Nanobody variants against a response regulator domain

The target is a response regulatory domain-containing protein, and the sequence here may cover just one domain of it. The site spans a helix, a neighboring strand and nearby loops, mixing hydrophobic and charged side chains.

Target sequence: MKKILFIEDEAAIHKTLSDALEKEEYEIISALDGEIGLRLAKEKAPDLILLDLVLPKIDGFEVLKSLKANTETERIPVIVLTNLEQMEDIQKAIDLGARTYLVKSNYDLKEVVDKIKKATEEV

Starting nanobody: QLQLVESGGGLVQAGGSMRLSCAASGSSDTYFMGWHRQAPGKQRELVARIIDGQTFYDDSVKGRFTISRDNTKNTVYLQMNSLKVEDTAVYYCARGDAYRHGIRYWGQGTQVTVSS

In silico complex, binder last:
Amino acid sequence: MKKILFIEDEAAIHKTLSDALEKEEYEIISALDGEIGLRLAKEKAPDLILLDLVLPKIDGFEVLKSLKANTETERIPVIVLTNLEQMEDIQKAIDLGARTYLVKSNYDLKEVVDKIKKATEEV
Amino acid sequence: QLQLVESGGGLVQAGGSMRLSCAASGSSDTYFMGWHRQAPGKQRELVARIIDGQTFYDDSVKGRFTISRDNTKNTVYLQMNSLKVEDTAVYYCARGDAYRHGIRYWGQGTQVTVSS
């Protein structure tokens, strides 16, 4: 069973996507802020990280940078799932090491689930 | 093992159109490809990016340029319309890699020259 760490502070979004992924036989590890997300990435060793860039406490860019600077977590693929759609934000996330970048408004729930499934099959 | 080959550049009059192509050999398991350009005396700048079917553009080309991808040919295109003299640059194709994050591969570049 693949483990997905979902770092997202909006509880309704968190529940909706987590419920859909659990139906697809994923174990979901939830983090409501970036500090918790970084700790759980090390402790739980997830197979994939879903990361919102807009987070309380430390922002998602700092989370991504920290994940890729740490030898314990740098190989875990990170998919950015966020409402930020400016070219500068996208380029920064790619340069910091995001595997891919999904703008939430471009996809419905099923499409997001399908892309996550494809990404976990490629690992 | 990966090679990116750009084509389609050349000389065009302002207001004209041109289509650049970038064919990639090897794996097509990346989620992003894009176009950058470098004008004389300037730094290379991102022009357009395609990530999992989503397209993103620099403000200076938005509405005039269109990036697209043909997965069956492992090829990305840049359709450039309403060209301006300031679009004159060497255009580079760029690609990420499944094992390393960020841009890992650059093409050799193709010159686009827009004359007034």

Numbering runs sequentially along each chain, not by an antibody scheme. All structures and binding outcomes here come from computation, not measurement.

At the start, the binder's Phe32, Leu46, Ile51 and Phe56 cover a patch that includes target Met87, Ile90 and Ile94. Each variant is built on, and compared with, the best design so far, called the template.

1. Predicted binding after D29G, I51L and A98Y is sharply reduced. In the template, binder Ile51 rests against target Ile94 and Tyr101, while the other two positions hardly reach the target. The variant has no reliable pose, so the blame cannot be assigned, and the starting design stays.

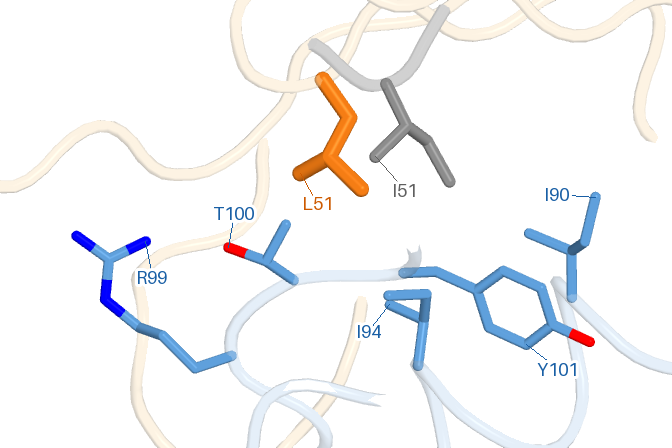
I51L, with the old side chain in gray, the new one in orange, and target residues including Ile94 and Tyr101 in blue. Only one of the repeated predictions is pictured each time, with dashes for its possible hydrogen bonds; the discussion ignores those that don't recur across predictions.

2. With H101G, the binder is expected to bind more avidly. Its His101, in CDR3, lies against target Lys68 and Gly97, whereas glycine only skims target Gly97, Ala98 and Arg99. Shedding the ring may let the loop settle more comfortably. This becomes the template.

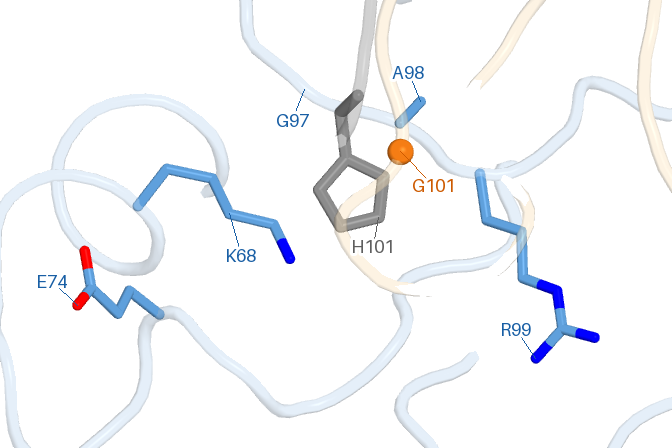
H101G beside target Lys68, Gly97, Ala98 and Arg99.

3. Think of F56N with G101S as a large downgrade to predicted binding. Binder Phe56, in CDR2, covers target Met87, Ile90 and Val103, a greasy surface that should suit asparagine poorly. No dependable pose emerges and the serine may contribute too, so both are dropped.

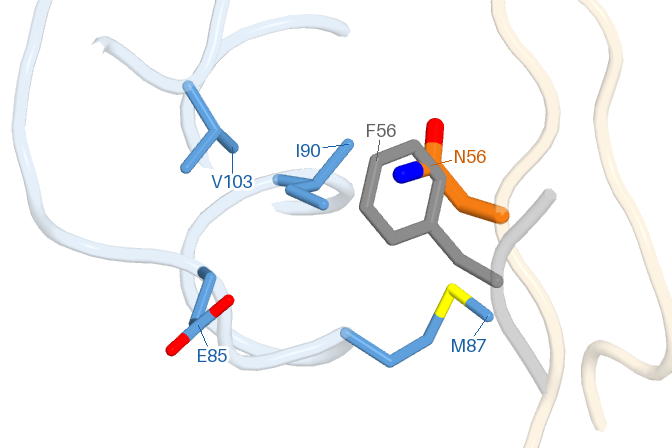
F56N near target Met87, Ile90 and Val103.

4. Modelled binding after G101H and G102Y falls steeply. In the template, binder Gly102 makes a backbone-to-backbone hydrogen bond with target Ala98. Two bulky rings might crowd this close approach, though the variant's placement is too uncertain to tell. Neither is kept.

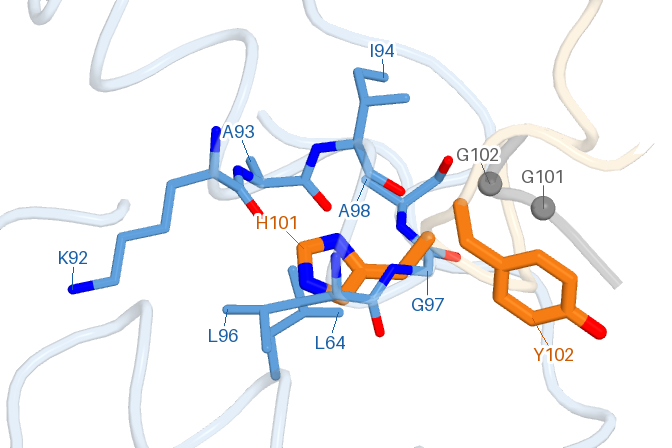
G101H and G102Y laid onto the template's pose, near target Ile94, Gly97 and Ala98.

5. With R49H and R100L, the binder is predicted to bind less avidly. Its residue 49 only grazes the target either way. Binder Leu100 lies against target Glu74 and Arg75, removing a like-charge pairing with Arg75 but also a salt bridge to Glu74. The bridge may be worth more than the new packing. The template stands.

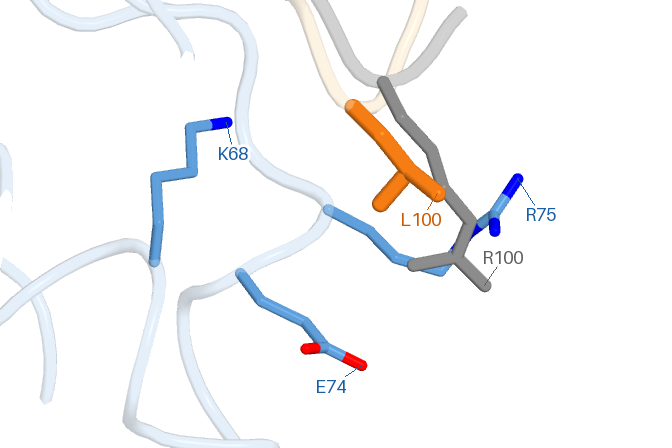
R100L beside target Lys68, Glu74 and Arg75.

6. Count R49P, Q54T and A98N as a predicted upgrade. Binder Pro49 now sits against target Met87, and binder Ile51 against target Ile94. Of the binder's hydrogen bonds at position 54, threonine keeps only the one to target Tyr107, and position 98 loses its backbone bond to target Arg99. Better hydrophobic packing may outweigh these losses. All three carry forward.

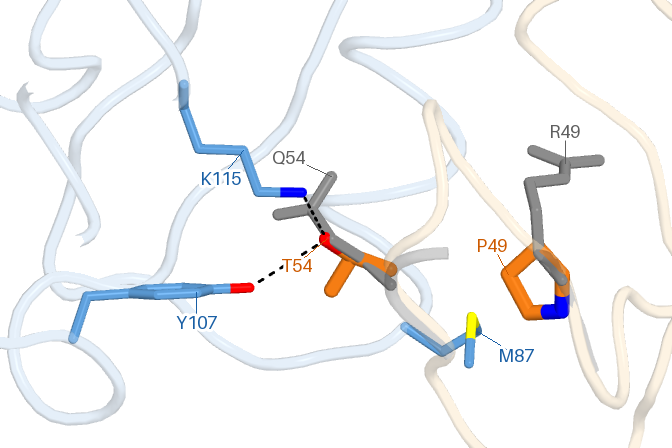
Q54T and R49P near target Met87, Tyr107 and Lys115, with the old binder laid onto the new pose.

7. Computed binding after T54Q, N98R and G101A is improved. Binder Gln54 hydrogen-bonds to target Thr100 and Tyr107. Binder Arg98 lies along target Arg99, despite their like charges, and forms a salt bridge with target Glu122, while binder Ala101 makes only light contact. The credit cannot be divided yet, and all three enter the template.

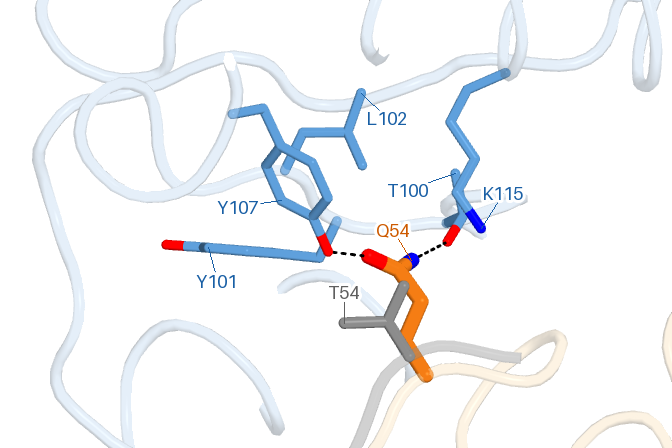
T54Q near target Thr100, Tyr101 and Tyr107.

8. With R98A alone, the binder is expected to hold less tightly. Alanine gives up both the packing on target Arg99 and the bridge to target Glu122, and binder Tyr31 loses its hydrogen bonds to the target backbone. Arginine's reach and charge appear useful, and it stays.

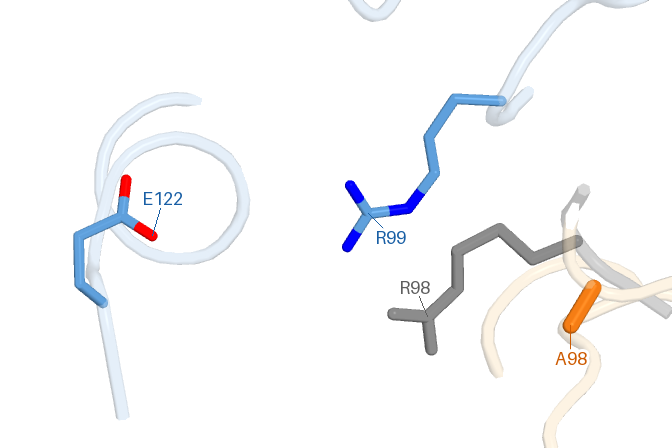
R98A beside target Arg99 and Glu122.

9. Think of R98F with R104K as a modelled downgrade. Binder Lys104 preserves arginine's salt bridge to target Asp95, but binder Phe98 merely brushes target Arg99 and cannot pair with Glu122. That suggests bulk alone is not enough at position 98. The template is unchanged.

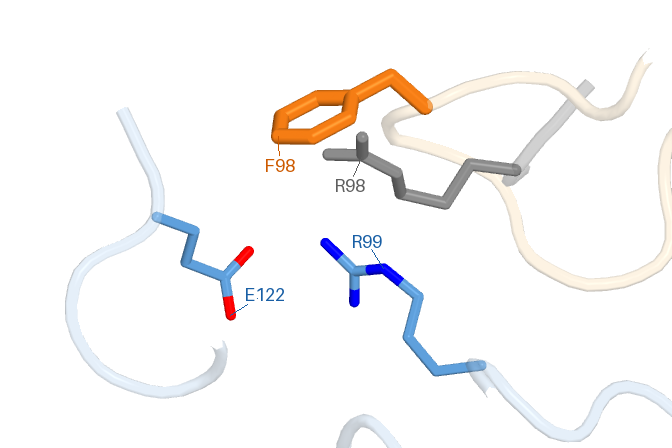
R98F beside target Arg99 and Glu122.

10. Predicted binding after Q54F, D58V and R98E is greatly reduced. Binder Phe54 cannot make glutamine's hydrogen bonds to target Thr100 and Tyr107, valine replaces an aspartate lying on target Met87, and glutamate reverses the charge facing target Glu122. Without a trustworthy pose, any could be responsible, and none is kept.

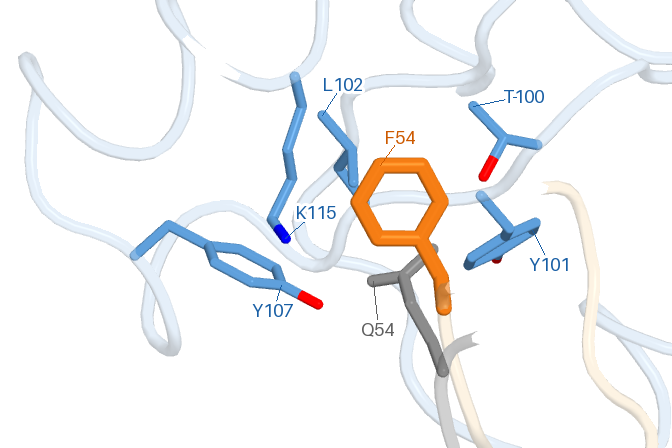
Q54F near target Thr100, Tyr101 and Tyr107.

11. With D58L, the binder is computed to bind less avidly. Both side chains rest on target Met87, so the local contact does not explain it. Farther away, binder Tyr31 loses its bonds to the target backbone and binder Phe56 leaves target Tyr101, hinting at a shifted fit. The template keeps Asp58.

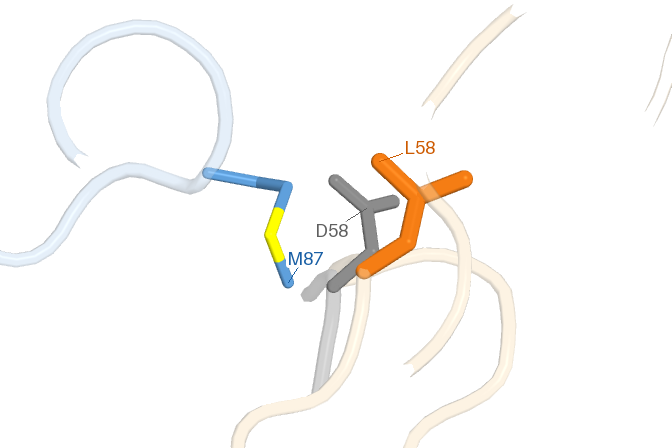
D58L beside target Met87.

12. Consider T30D with Y31F an upgrade to predicted binding. In CDR1, position 30 makes no lasting contact either way. Binder Phe31 gives up tyrosine's hydrogen bonds to the backbone of target Ala98 and Arg99 but nestles against target Ile94 as well as Arg99, and binder Asp52 gains a hydrogen bond to target Thr100. A nonpolar ring may fit better here, though neither mutation is tested alone. Both join the template.

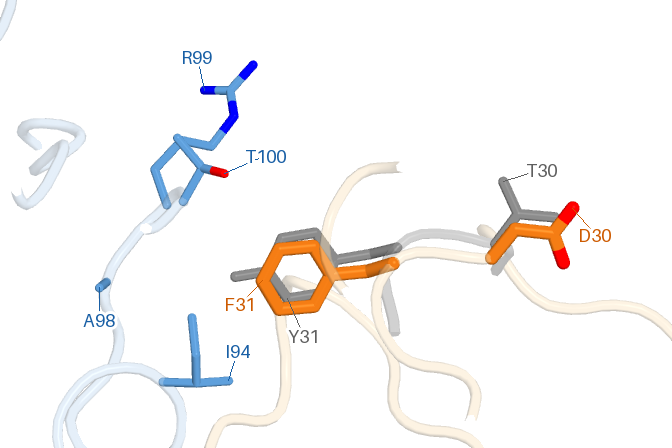
Y31F and T30D with target Ile94, Ala98, Arg99 and Thr100.

13. Modelled binding after P49G, D52L and A101V drops sharply. The binder loses the proline ring that meets target Met87 and the carboxylate that bonds to target Thr100, while adding bulk near target Gly97. No convincing pose is available to separate these effects, and the template holds.

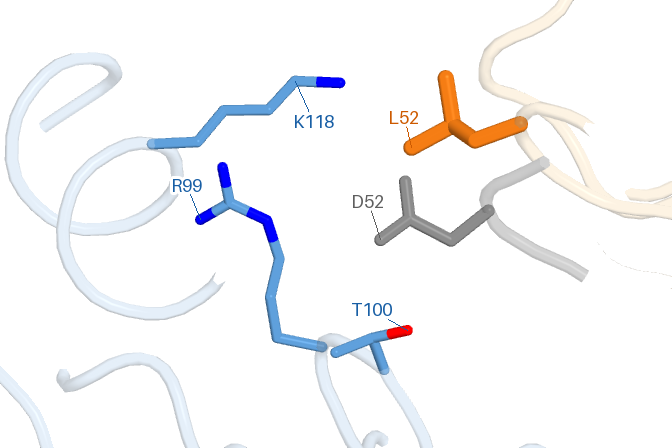
D52L laid onto the template's pose, near target Arg99, Thr100 and Lys118.

14. With R104E, the binder is predicted to grip more weakly. Its Arg104, in CDR3, forms a salt bridge with target Asp95, whereas glutamate shares that residue's charge and finds no steady partner. The lost pairing is the likely cause, so arginine remains.

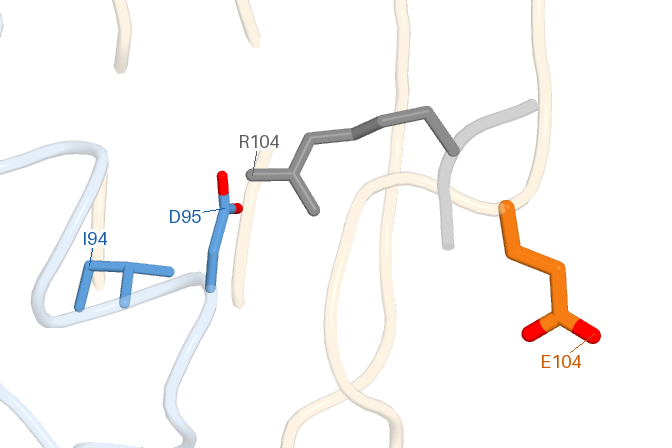
R104E beside target Ile94 and Asp95.

15. Think of R98E as a large computed downgrade. Binder Arg98 lies along target Arg99, but glutamate scarcely reaches it despite the opposite charge. The binder also loses contacts with target Gln86, Met87 and Thr100. Repulsion from target Glu122 may contribute, although this template no longer shows a salt bridge there. Arginine stays.

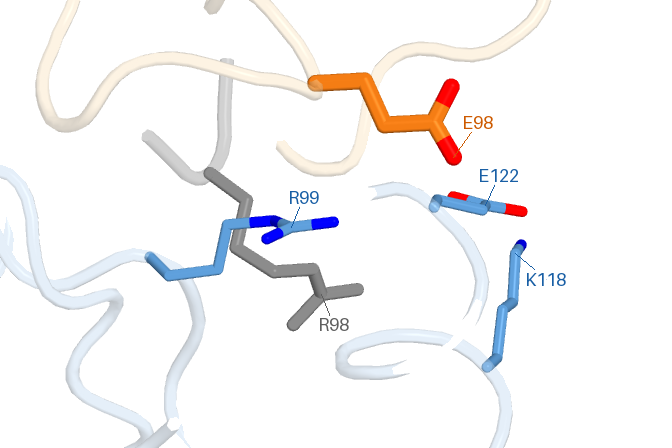
R98E near target Arg99, Lys118 and Glu122, with the old binder laid onto the new pose.

16. Expected binding after P49S, F56V and R98N is much reduced. In the template, these binder positions lean on target Met87, Ile90 and Arg99, respectively. Smaller or more polar replacements plausibly weaken that packing, but there is no reliable pose to check. None carries forward.

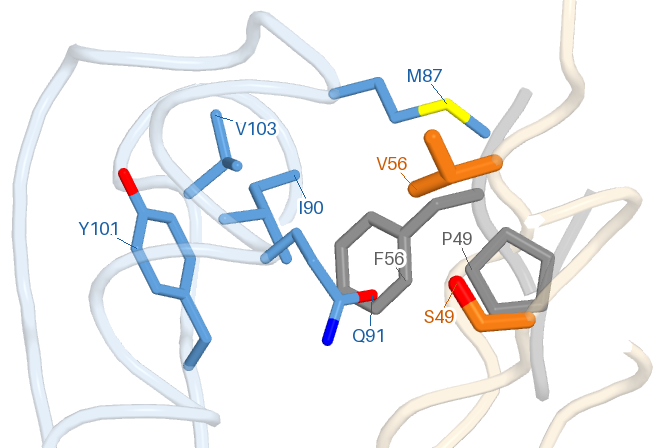
F56V and P49S near target Met87, Ile90 and Val103.

The best design overall is variant 12, which carries T30D, Y31F, R49P, A98R and H101A relative to the start. It is predicted to bind far better than the starting nanobody, with a confidently modelled interface.

Final sequence: QLQLVESGGGLVQAGGSMRLSCAASGSSDDFFMGWHRQAPGKQRELVAPIIDGQTFYDDSVKGRFTISRDNTKNTVYLQMNSLKVEDTAVYYCARGDRYRAGIRYWGQGTQVTVSS

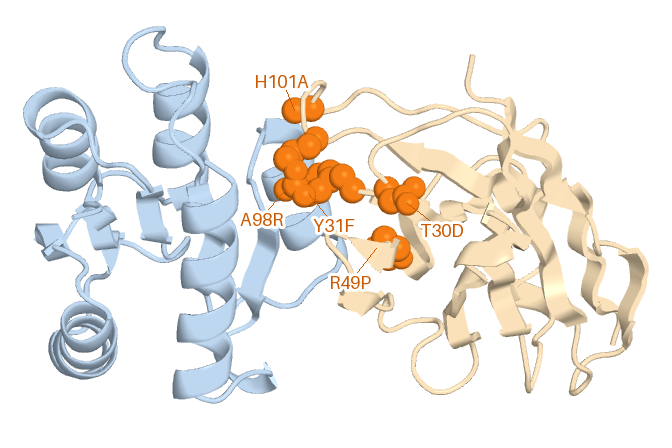
The whole final complex, with the target in pale blue, the binder in pale orange, and side chains that differ from the start as orange spheres.

For this target, the predictions favor hydrophobic cover for its Met87, Ile90 and Ile94, supplied by binder Phe31, Leu46, Pro49, Ile51 and Phe56. Around that patch they favor hydrogen-bonding side chains: binder Asp52 and Gln54 toward target Thr100, Gln54 also toward target Tyr101 and Tyr107, and binder Asp59 toward target Gln86. These preferences rest on modelled contacts and combined mutations.

Single mutations give firmer support to binder Arg98 alongside target Arg99, a positive residue at binder position 104 facing target Asp95, and something smaller than histidine at binder position 101. The predictions disfavor negative charge at binder positions 98 and 104, and leucine in place of Asp58, even beside a methionine. Less certainly, they also argue against shrinking the binder's Phe56 or adding bulk at its Gly102.